A helical minibinder facing this site has a chemical problem to solve: it must cover a largely nonpolar surface of strands and helices while accommodating the charged side chains and backbone groups around it. The target is a COMM domain-containing protein from Drosophila, possibly just one domain of it. Every structure and every effect on binding here comes from computer prediction, not measurement.

Target sequence: MDLLKNIDNKEIFVEVLHLAVDYLIGNITEKQTLRLSHKYGFQNPYDFLLATRTLSAFYMNYNLDIKRDDSTLFPYLSPEMNRLVPMVLAARQPEVATHKLECAKGTMLFMESFSWDTRLILGDSSFGENVHQVTTLNLNCRQNKTNRILFFEMNKEKLNSFISLLEKILEQ

Starting binder: SLPTFSEEEIEDFVESAQKSGNTEALVTLLNPDSSISERKRAIREIFGGKPREVVRELKKAAQ

Backbone model:
């Protein structure tokens, strides 16, 4: 990280830190990062790319919930510059958290698609009052290159209650 | 407040899901004692990143 010691302006450093978050989450490409190097005073664009990738990797693994002395994260940066590093991550944490979740998809059971069907089932009675609606929700999921189907069978009352539960949770 | 499900209704949901193997998240989602944070995590585990799309489709199924 001694590549960053040449940046002594707080405003420029904050811009570079945000750029590293943008690189981490996929908002900018390697090519775009190389083109920005002269804006930040780097003679060698690959040094800037290396610095950006190193900061991105640091942010990917940094845990804001663990208390630590953030004034000494990088020994060749001033305490003031060091404190800016976690501050930018905190400001961008929702985007980084979303990205981390998306990266985890490949090892978790994930819904790729879903379908549903609704059936009417007649009971033993011939008077129609035993007509029941049954809905099956099928979730087509992938885990470790294996397809799995998750399904739920619900009558109409249970389906409406389930929908209401989901809506209220998502409102909050 | 949130809609609640009887113990019998929760057992019916869990029995249906047991064929599929994601019963722990479903129990968490339906348990009246679960916190809102726990329920939001369960939604992500069951439905992934598109729970609002699932709700929209379920409403079509309920029509």
């Amino acid at each position: 990280m001694d590549l960053l010691k040449n940046i002594d302006n707080k405003e420029i450093f904050v811009e570079v830190l945000h750029l590293a978050v943008d690189y981490l989450i996929g908002n900018i490409t390697e090519k775009q990062t190389l083109r920005l190097s002269h804006k930040y005073g780097f003679q060698n664009p690959y040094d800037f790319l290396l610095a950006t990738r190193t900061l991105s990797a640091f942010y990917m693994n940094y845990n804001l919930d663990i208390k630590r002395d953030d004034s000494t994260l990088f020994p060749y940066l001033s305490p003031e510059m060091n404190r800016l590093v976690p501050m930018v991550l905190a400001a961008r944490q929702p985007e980084v958290a979303t990205h981390k979740l998306e990266c985890a998809k490949g090892t978790m059971l994930f819904m790729e698609s879903f379908s549903w069907d609704t059936r009417l089932i007649l009971g033993d009675s011939s008077f129609g009052e035993n007509v029941h609606q049954v809905t099956t929700l099928n979730l087509n999921c992938r885990q470790n290159k294996t397809n799995r189907i998750l399904f739920f069978e619900m009558n109409k009352e249970k389906l409406n209650s389930f929908i209401s539960l989901l809506e209220k949770i998502l409102e909050q | 407040s949130l809609p609640t499900f009887s113990e019998e209704e929760i057992e019916d949901f869990v029995e249906s899901a047991q064929k599929s193997g994601n019963t722990e998240a479903l129990v968490t989602l339906l348990n009246p004692d679960s916190s809102i944070s726990e329920r939001k995590r369960a939604i992500r585990e069951i439905f992934g990143g598109k729970p609002r799309e699932v709700v929209r489709e379920l409403k079509k199924a309920a029509q």

Binder residues run from 1 to 63, and every residue numbered above 100 belongs to the target. Each round edits the best design so far and is compared with it.

## Round 1

Q: What happens with Pro3Glu in the binder's opening loop and Ala61Leu in helix 4?

A: Computed binding goes down, so the starting design stays. Pro3 originally rests on target Ser164 and Leu165, and Ala61 on Trp116. The edited binder cannot be placed reliably, leaving it unclear whether the new charge or the added bulk is responsible.

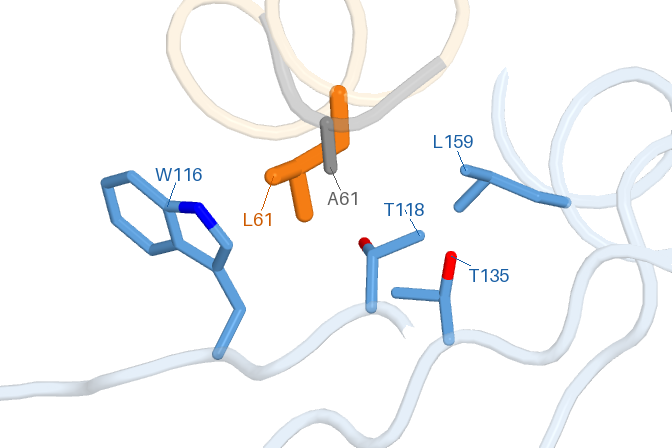
Ala61Leu beside Trp116, Thr118, Thr135 and Leu159, with the old side chain gray, the new one orange and target residues blue. These views use one predicted model apiece and draw its polar contacts as dashes; only those that persist from model to model count as bonds in the text.

## Round 2

Q: What does Pro3Asn do alone?

A: It is predicted to be neutral and is not kept. Asparagine retains target Leu165 but leaves Ser164. Elsewhere, binder Ser1 loses its backbone hydrogen bond to Lys168, and Asn22 meets Leu109. Proline seems dispensable in this setting.

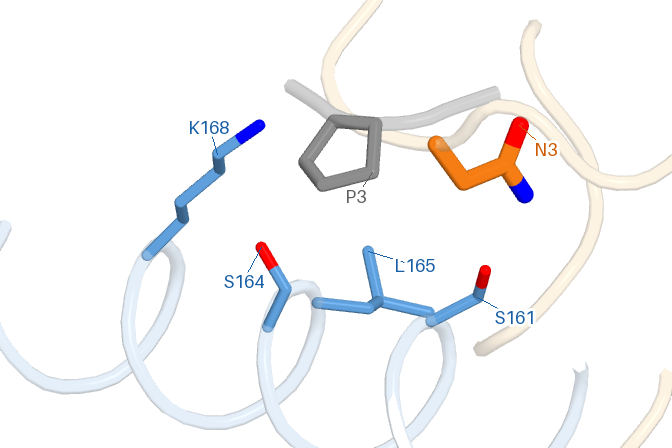
Pro3Asn with target Ser161, Ser164, Leu165 and Lys168.

## Round 3

Q: How do Phe13Tyr in helix 1, Lys19Leu in the next loop and Glu45Asp in helix 3 fare?

A: Computed binding hardly moves, and the edits are dropped. Tyr13 hydrogen-bonds to the target's Lys158 backbone but gives up phenylalanine's contacts with Met154 and Phe162. Leu19 adds packing on Leu150, while either acid at 45 only grazes Leu109. Gains and losses may cancel.

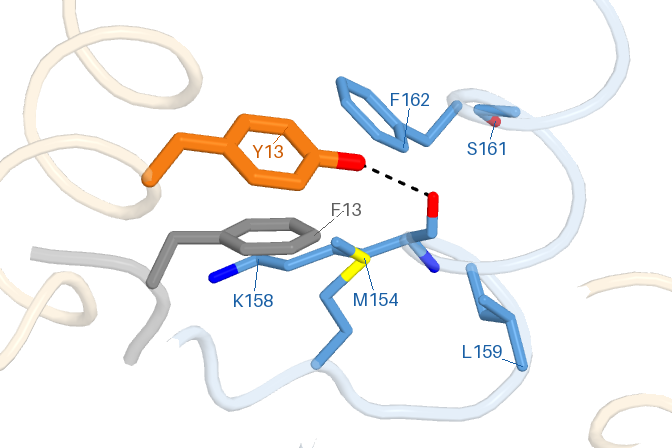
Phe13Tyr with target Met154, Lys158 and Phe162.

## Round 4

Q: What comes of Asp12Glu, Leu26Phe and Val55Ala, in helices 1, 2 and 4?

A: The design is superior by the score, and all three edits carry forward. Glu12 preserves the salt bridge to target Lys158. Phe26 keeps Phe152 and also reaches Leu150, while the smaller Ala55 keeps Leu166 but leaves Glu167. Broader nonpolar coverage by the ring is a plausible reason, though no edit is isolated.

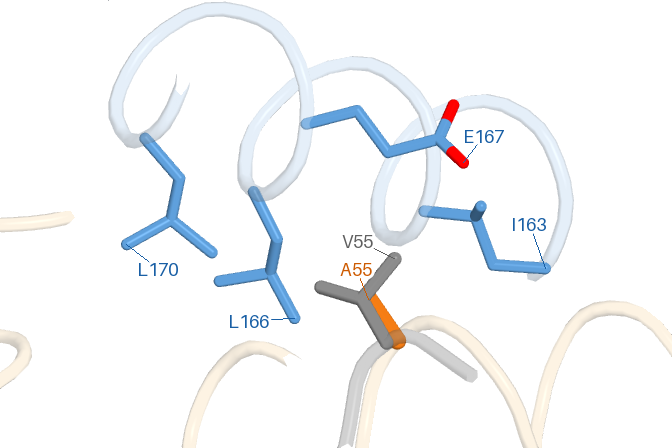
Val55Ala with target Ile163, Leu166, Glu167 and Leu170.

## Round 5

Q: What does Ala61Leu do by itself?

A: Computed binding goes down sharply, and alanine stays. Ala61 lies against target Trp116, with its backbone hydrogen-bonded to Thr118. With leucine, no dependable binding arrangement emerges. The helix probably approaches the strands too closely here for a larger side chain.

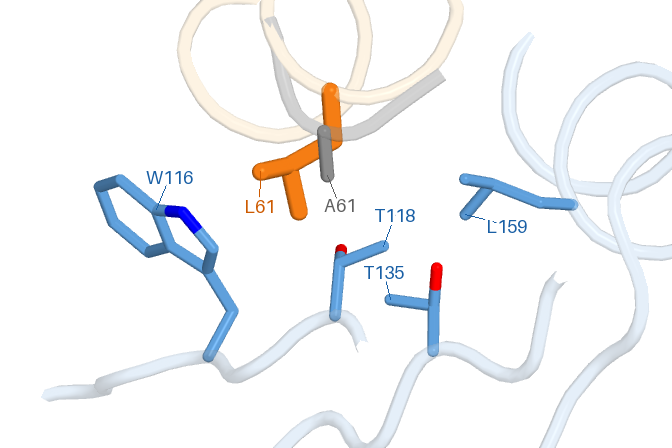
Ala61Leu with target Trp116, Thr118, Thr135 and Leu159.

## Round 6

Q: What about Glu9Lys in helix 1, with Arg39Leu and Glu45Tyr in helix 3?

A: The set is predicted to be strongly deleterious and is discarded. Beforehand, Glu9 touches target Lys158, Arg39 lies on Ile169, and Glu45 skims Met108 and Leu109. Lysine at 9 could repel Lys158, but the new complex is too uncertain to assign blame.

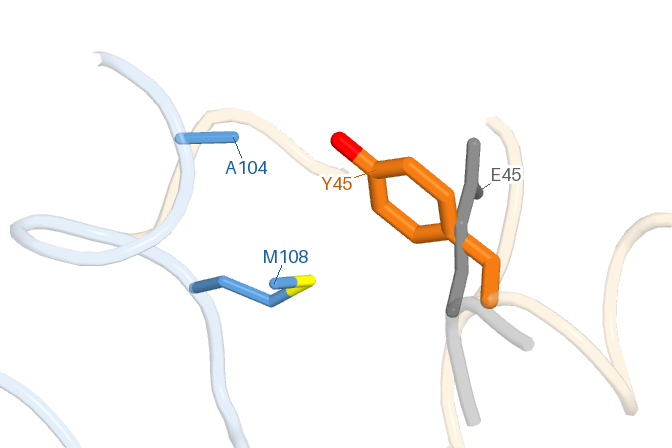
Glu45Tyr with target Ala104 and Met108.

## Round 7

Q: Does Gly49Asp, in the loop before helix 4, change anything?

A: Computed binding goes up, and Asp49 is kept. Neither residue makes lasting contact with the target, so contacts do not explain the gain. An effect on the loop's shape or the binder's charge is possible.

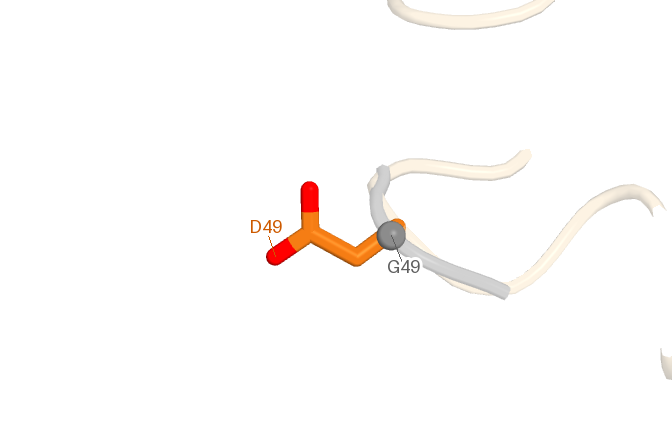
Gly49Asp, with no target residue near enough to draw.

## Round 8

Q: How do Asn22Trp in helix 2 and Ile43Met in helix 3 perform?

A: The pair is predicted to be beneficial and joins the best design so far. Asn22 touches only target Leu109. Tryptophan hydrogen-bonds to that residue's backbone and spreads over Leu109, Phe110, Met111, Leu139, Cys141 and Leu150. Met43 keeps isoleucine's Leu166 and Ile169 and adds Leu170. A broad ring and a flexible chain both seem suited to these greasy patches, but their contributions cannot be separated.

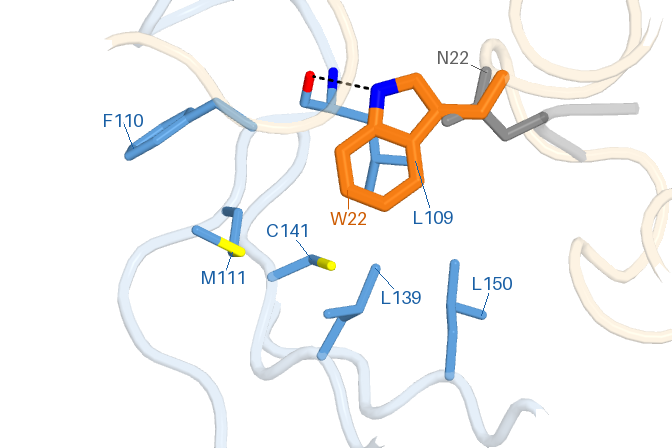
Asn22Trp with target Leu109, Phe110, Met111, Leu139, Cys141 and Leu150.

## Round 9

Q: What follows from Glu57Trp and Lys60Tyr, both in helix 4?

A: The result is far inferior by the score and is set aside. Glu57 lies on target Phe114 and hydrogen-bonds to Trp116. Trp57 touches both rings but loses that bonding, and Tyr60 lacks even lysine's faint contact with Trp116. Binder Ala61 also loses its bond to Thr118, suggesting that the added bulk shifts the helix.

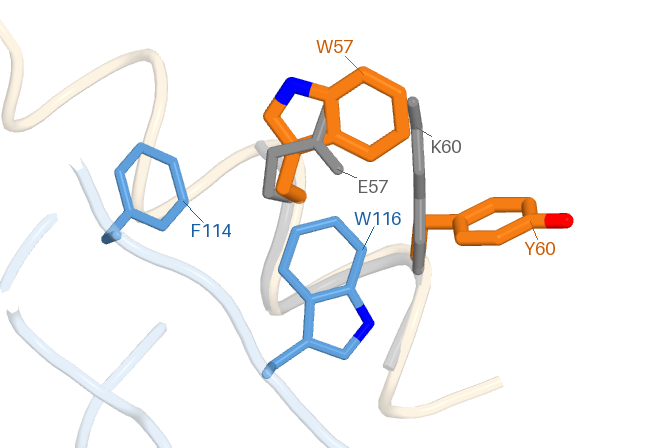
Glu57Trp and Lys60Tyr with target Phe114 and Trp116.

## Round 10

Q: What is the effect of Ala61Glu?

A: Computed binding goes down steeply, so Ala61 remains. Glutamate still packs against target Trp116 and even hydrogen-bonds to it, but alanine's backbone bonds to Thr118 and Gln133 disappear. Since both leucine and glutamate fare poorly, size is the likely common problem.

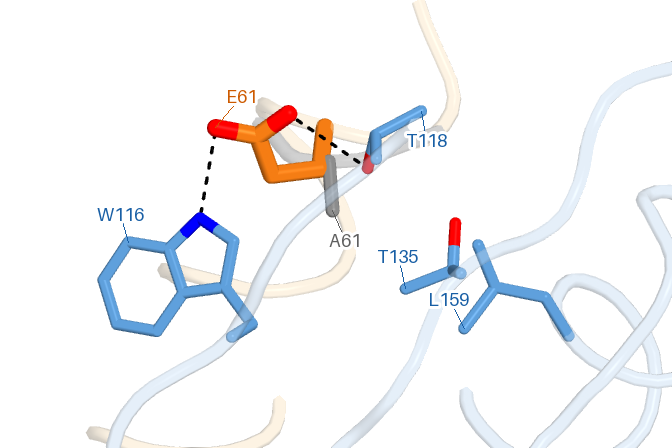
Ala61Glu with target Trp116, Thr118, Thr135 and Leu159.

## Round 11

Q: How does the binder respond to Leu29Met, Phe47Met and Val54Thr, in helices 2, 3 and 4?

A: These edits are predicted to be highly deleterious, and none is retained. Leu29 normally covers target Leu165, Phe47 meets Met111, Leu139 and Phe162, and Val54 sits on Phe114. The variant has no trustworthy placement. Losing a rigid ring and adding a hydroxyl may each disturb this nonpolar center.

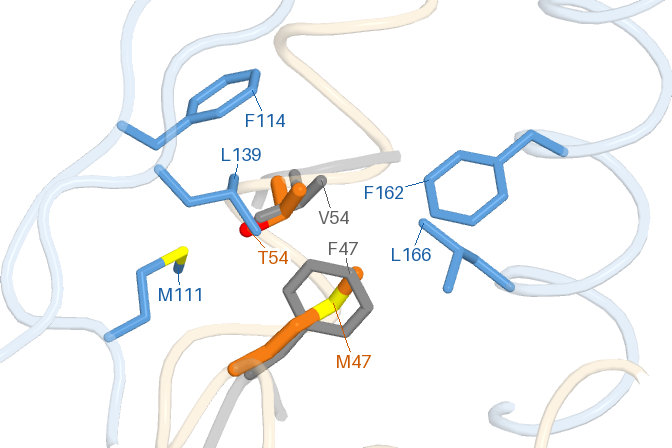
Phe47Met and Val54Thr with target Met111, Phe114, Leu139 and Phe162.

## Round 12

Q: What does Pro3Asn do in the present design?

A: Computed binding goes down, and proline stays. Pro3 now spans target Ser161, Ser164 and Leu165, and asparagine trades that packing for a hydrogen bond to Ser164. Binder Ser16 also loses its bond to the Phe151 backbone. The same edit is neutral in round 2, so proline may matter more once it sits more snugly.

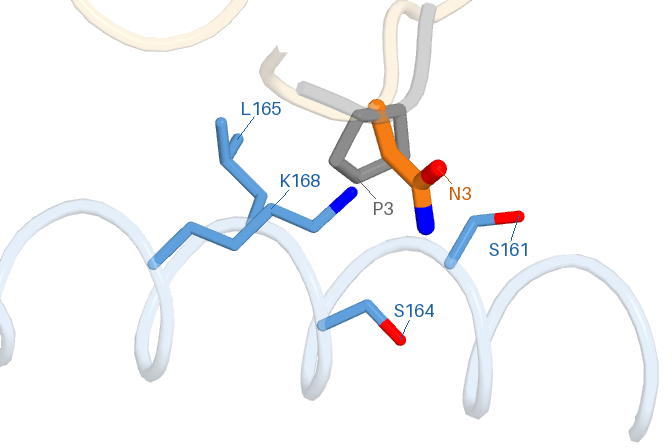
Pro3Asn with target Ser161, Ser164, Leu165 and Lys168.

## Round 13

Q: What happens when Phe13Leu accompanies Ala61Leu?

A: The design is much inferior by the score and is rejected. Phe13 nestles among target Phe152, Met154, Lys158 and Phe162, whereas leucine just brushes Phe152. Leu61 touches Trp116 but forfeits the backbone bonds to Thr118 and Gln133. Ala61Leu is already costly alone, so the share due to Phe13Leu is unknown.

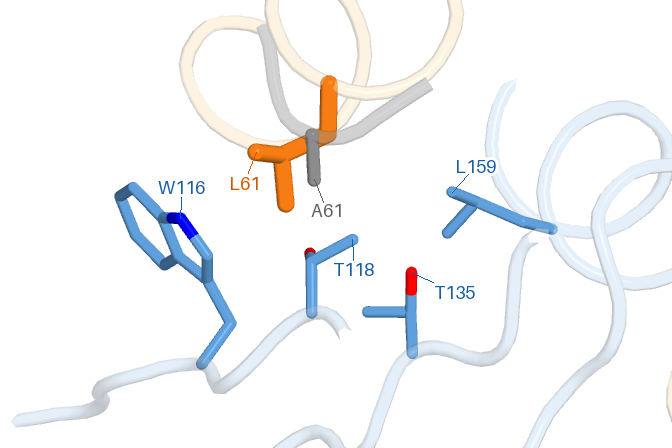
Ala61Leu with target Trp116, Thr118, Thr135 and Leu159.

## Round 14

Q: How does Glu12Ser in helix 1 compare?

A: It is predicted to be neutral, and Glu12 stays. A hydrogen bond replaces the salt bridge to target Lys158, so a polar partner appears sufficient. Binder Trp22 also loses its bond to the Leu109 backbone without evident cost.

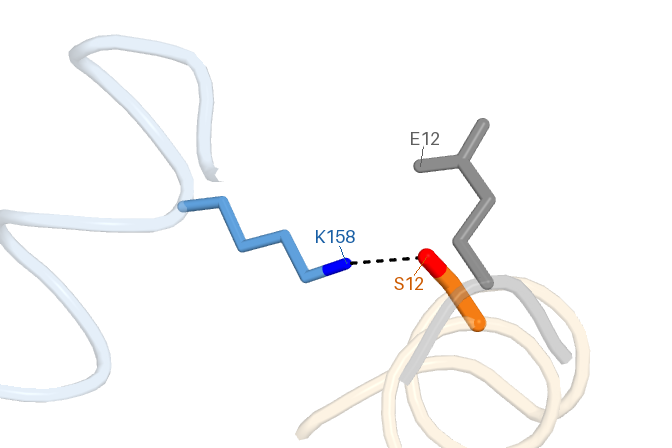
Glu12Ser with target Lys158.

## Round 15

Q: What results from Ser1Gln at the binder's start and Lys60Val in helix 4?

A: Computed binding stays about level, and neither is adopted. Both residues at position 1 scarcely reach target Lys168. Val60 packs more firmly on Trp116 than lysine does, while binder Trp22, Glu57 and Ala61 each lose some hydrogen bonding. Losing such bonds evidently need not lower the prediction.

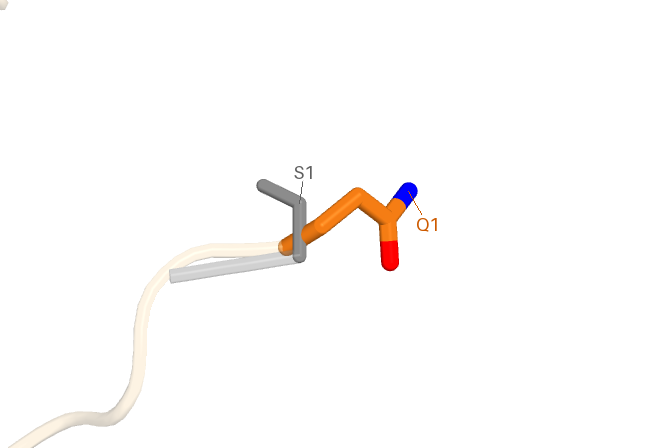
Ser1Gln, with no target residue close enough to show.

## Round 16

Q: What do Ile36His in helix 3 and Lys59Met in helix 4 bring?

A: Together they are predicted to be deleterious, and both are dropped. His36 keeps target Ile169 and Gln172 and adds a hydrogen bond to the latter. Met59 still lies along Ile163 and Glu167 but cannot form lysine's salt bridge to Glu167, a plausible source of the decline.

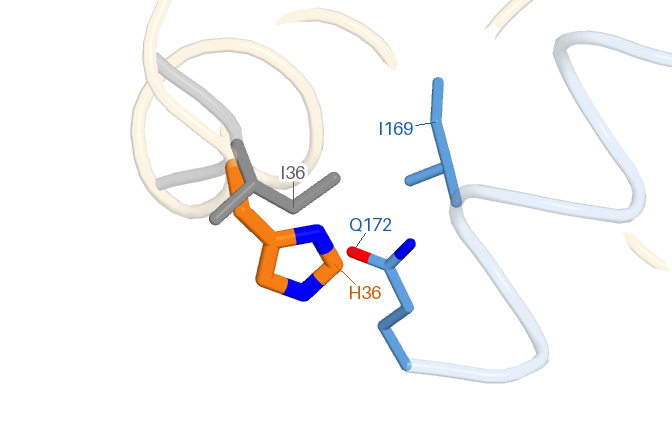
Ile36His with target Ile169 and Gln172.

## Round 17

Q: How do Leu2Glu in the opening loop, Phe26Ser in helix 2 and Val54Met in helix 4 fare?

A: Computed binding goes down, so the best design so far stands. Glu2 abandons target Leu165 and Lys168, and Ser26 leaves Phe152. Met54 extends beyond valine's Phe114 to Met111, Phe162 and Leu166, but any benefit seems outweighed by the nonpolar contacts given up.

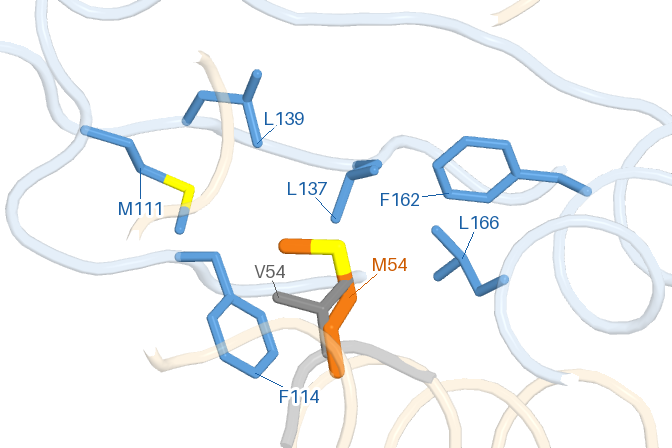
Val54Met with target Met111, Phe114, Phe162 and Leu166.

## Round 18

Q: What is the outcome of Arg52Tyr and Lys59Val in helix 4?

A: This variant is inferior by the score and is not kept. Tyrosine rests on target Leu170, as arginine does. Val59 retains Ile163 but loses Glu167 altogether. Rounds 16 and 18 both remove that salt bridge, which suggests it matters, although neither tests it alone.

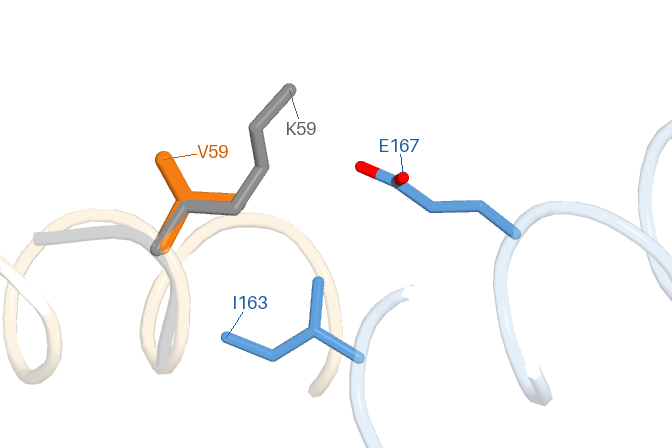
Lys59Val with target Ile163 and Glu167.

## Round 19

Q: What happens with Pro3Val, Glu9Leu and Glu57Val, in the opening loop and helices 1 and 4?

A: Computed binding goes down a long way, and the edits are discarded. Val3 keeps only target Leu165, while Leu9 packs more closely on Lys158 than glutamate does. Val57 touches Phe114 and Trp116 without hydrogen bonding, and binder Ala61 comes off Trp116. As in round 9, replacing Glu57 may unseat the helix, but other edits cloud the inference.

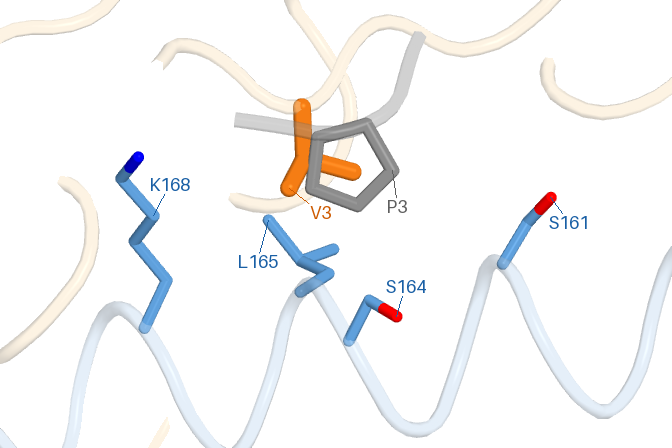
Pro3Val with target Ser161, Ser164, Leu165 and Lys168.

## What the target wants

The overall best design comes from round 8 and carries Asp12Glu, Asn22Trp, Leu26Phe, Ile43Met, Gly49Asp and Val55Ala. It is far superior to the start by the score, with a confidently predicted interface.

Final binder: SLPTFSEEEIEEFVESAQKSGWTEAFVTLLNPDSSISERKRAMREIFGDKPREVARELKKAAQ

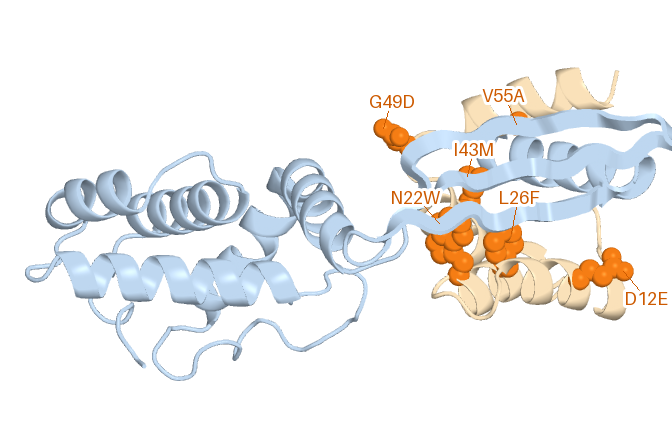
The final complex, with the target pale blue, the binder pale orange and side chains that differ from the start as orange spheres.

The predictions favor broad nonpolar coverage, though much of the evidence comes from combined edits. Aromatic binder residues occupy the target's strands and adjoining surface: Trp22 between Leu109 and Leu150, Phe13 and Phe26 on Phe152, and Phe47 against Leu139 and Phe162. Binder Leu2, Pro3, Phe5, Met43 and Leu58 cover the target's helical face.

Polar groups are favored at particular spots: Lys59 opposite target Glu167, Glu57 beside Trp116, and an acid or serine at 12 facing Lys158. Asp49 helps the prediction without steady contact. The clearest preference is for a small side chain at 61, where alanine lets the backbone approach the target's strands.

The predictions argue against enlarging residue 61 and, less directly, against shrinking the aromatic anchors, making nonpolar contacts polar, or replacing Glu57 and Lys59 with greasy side chains.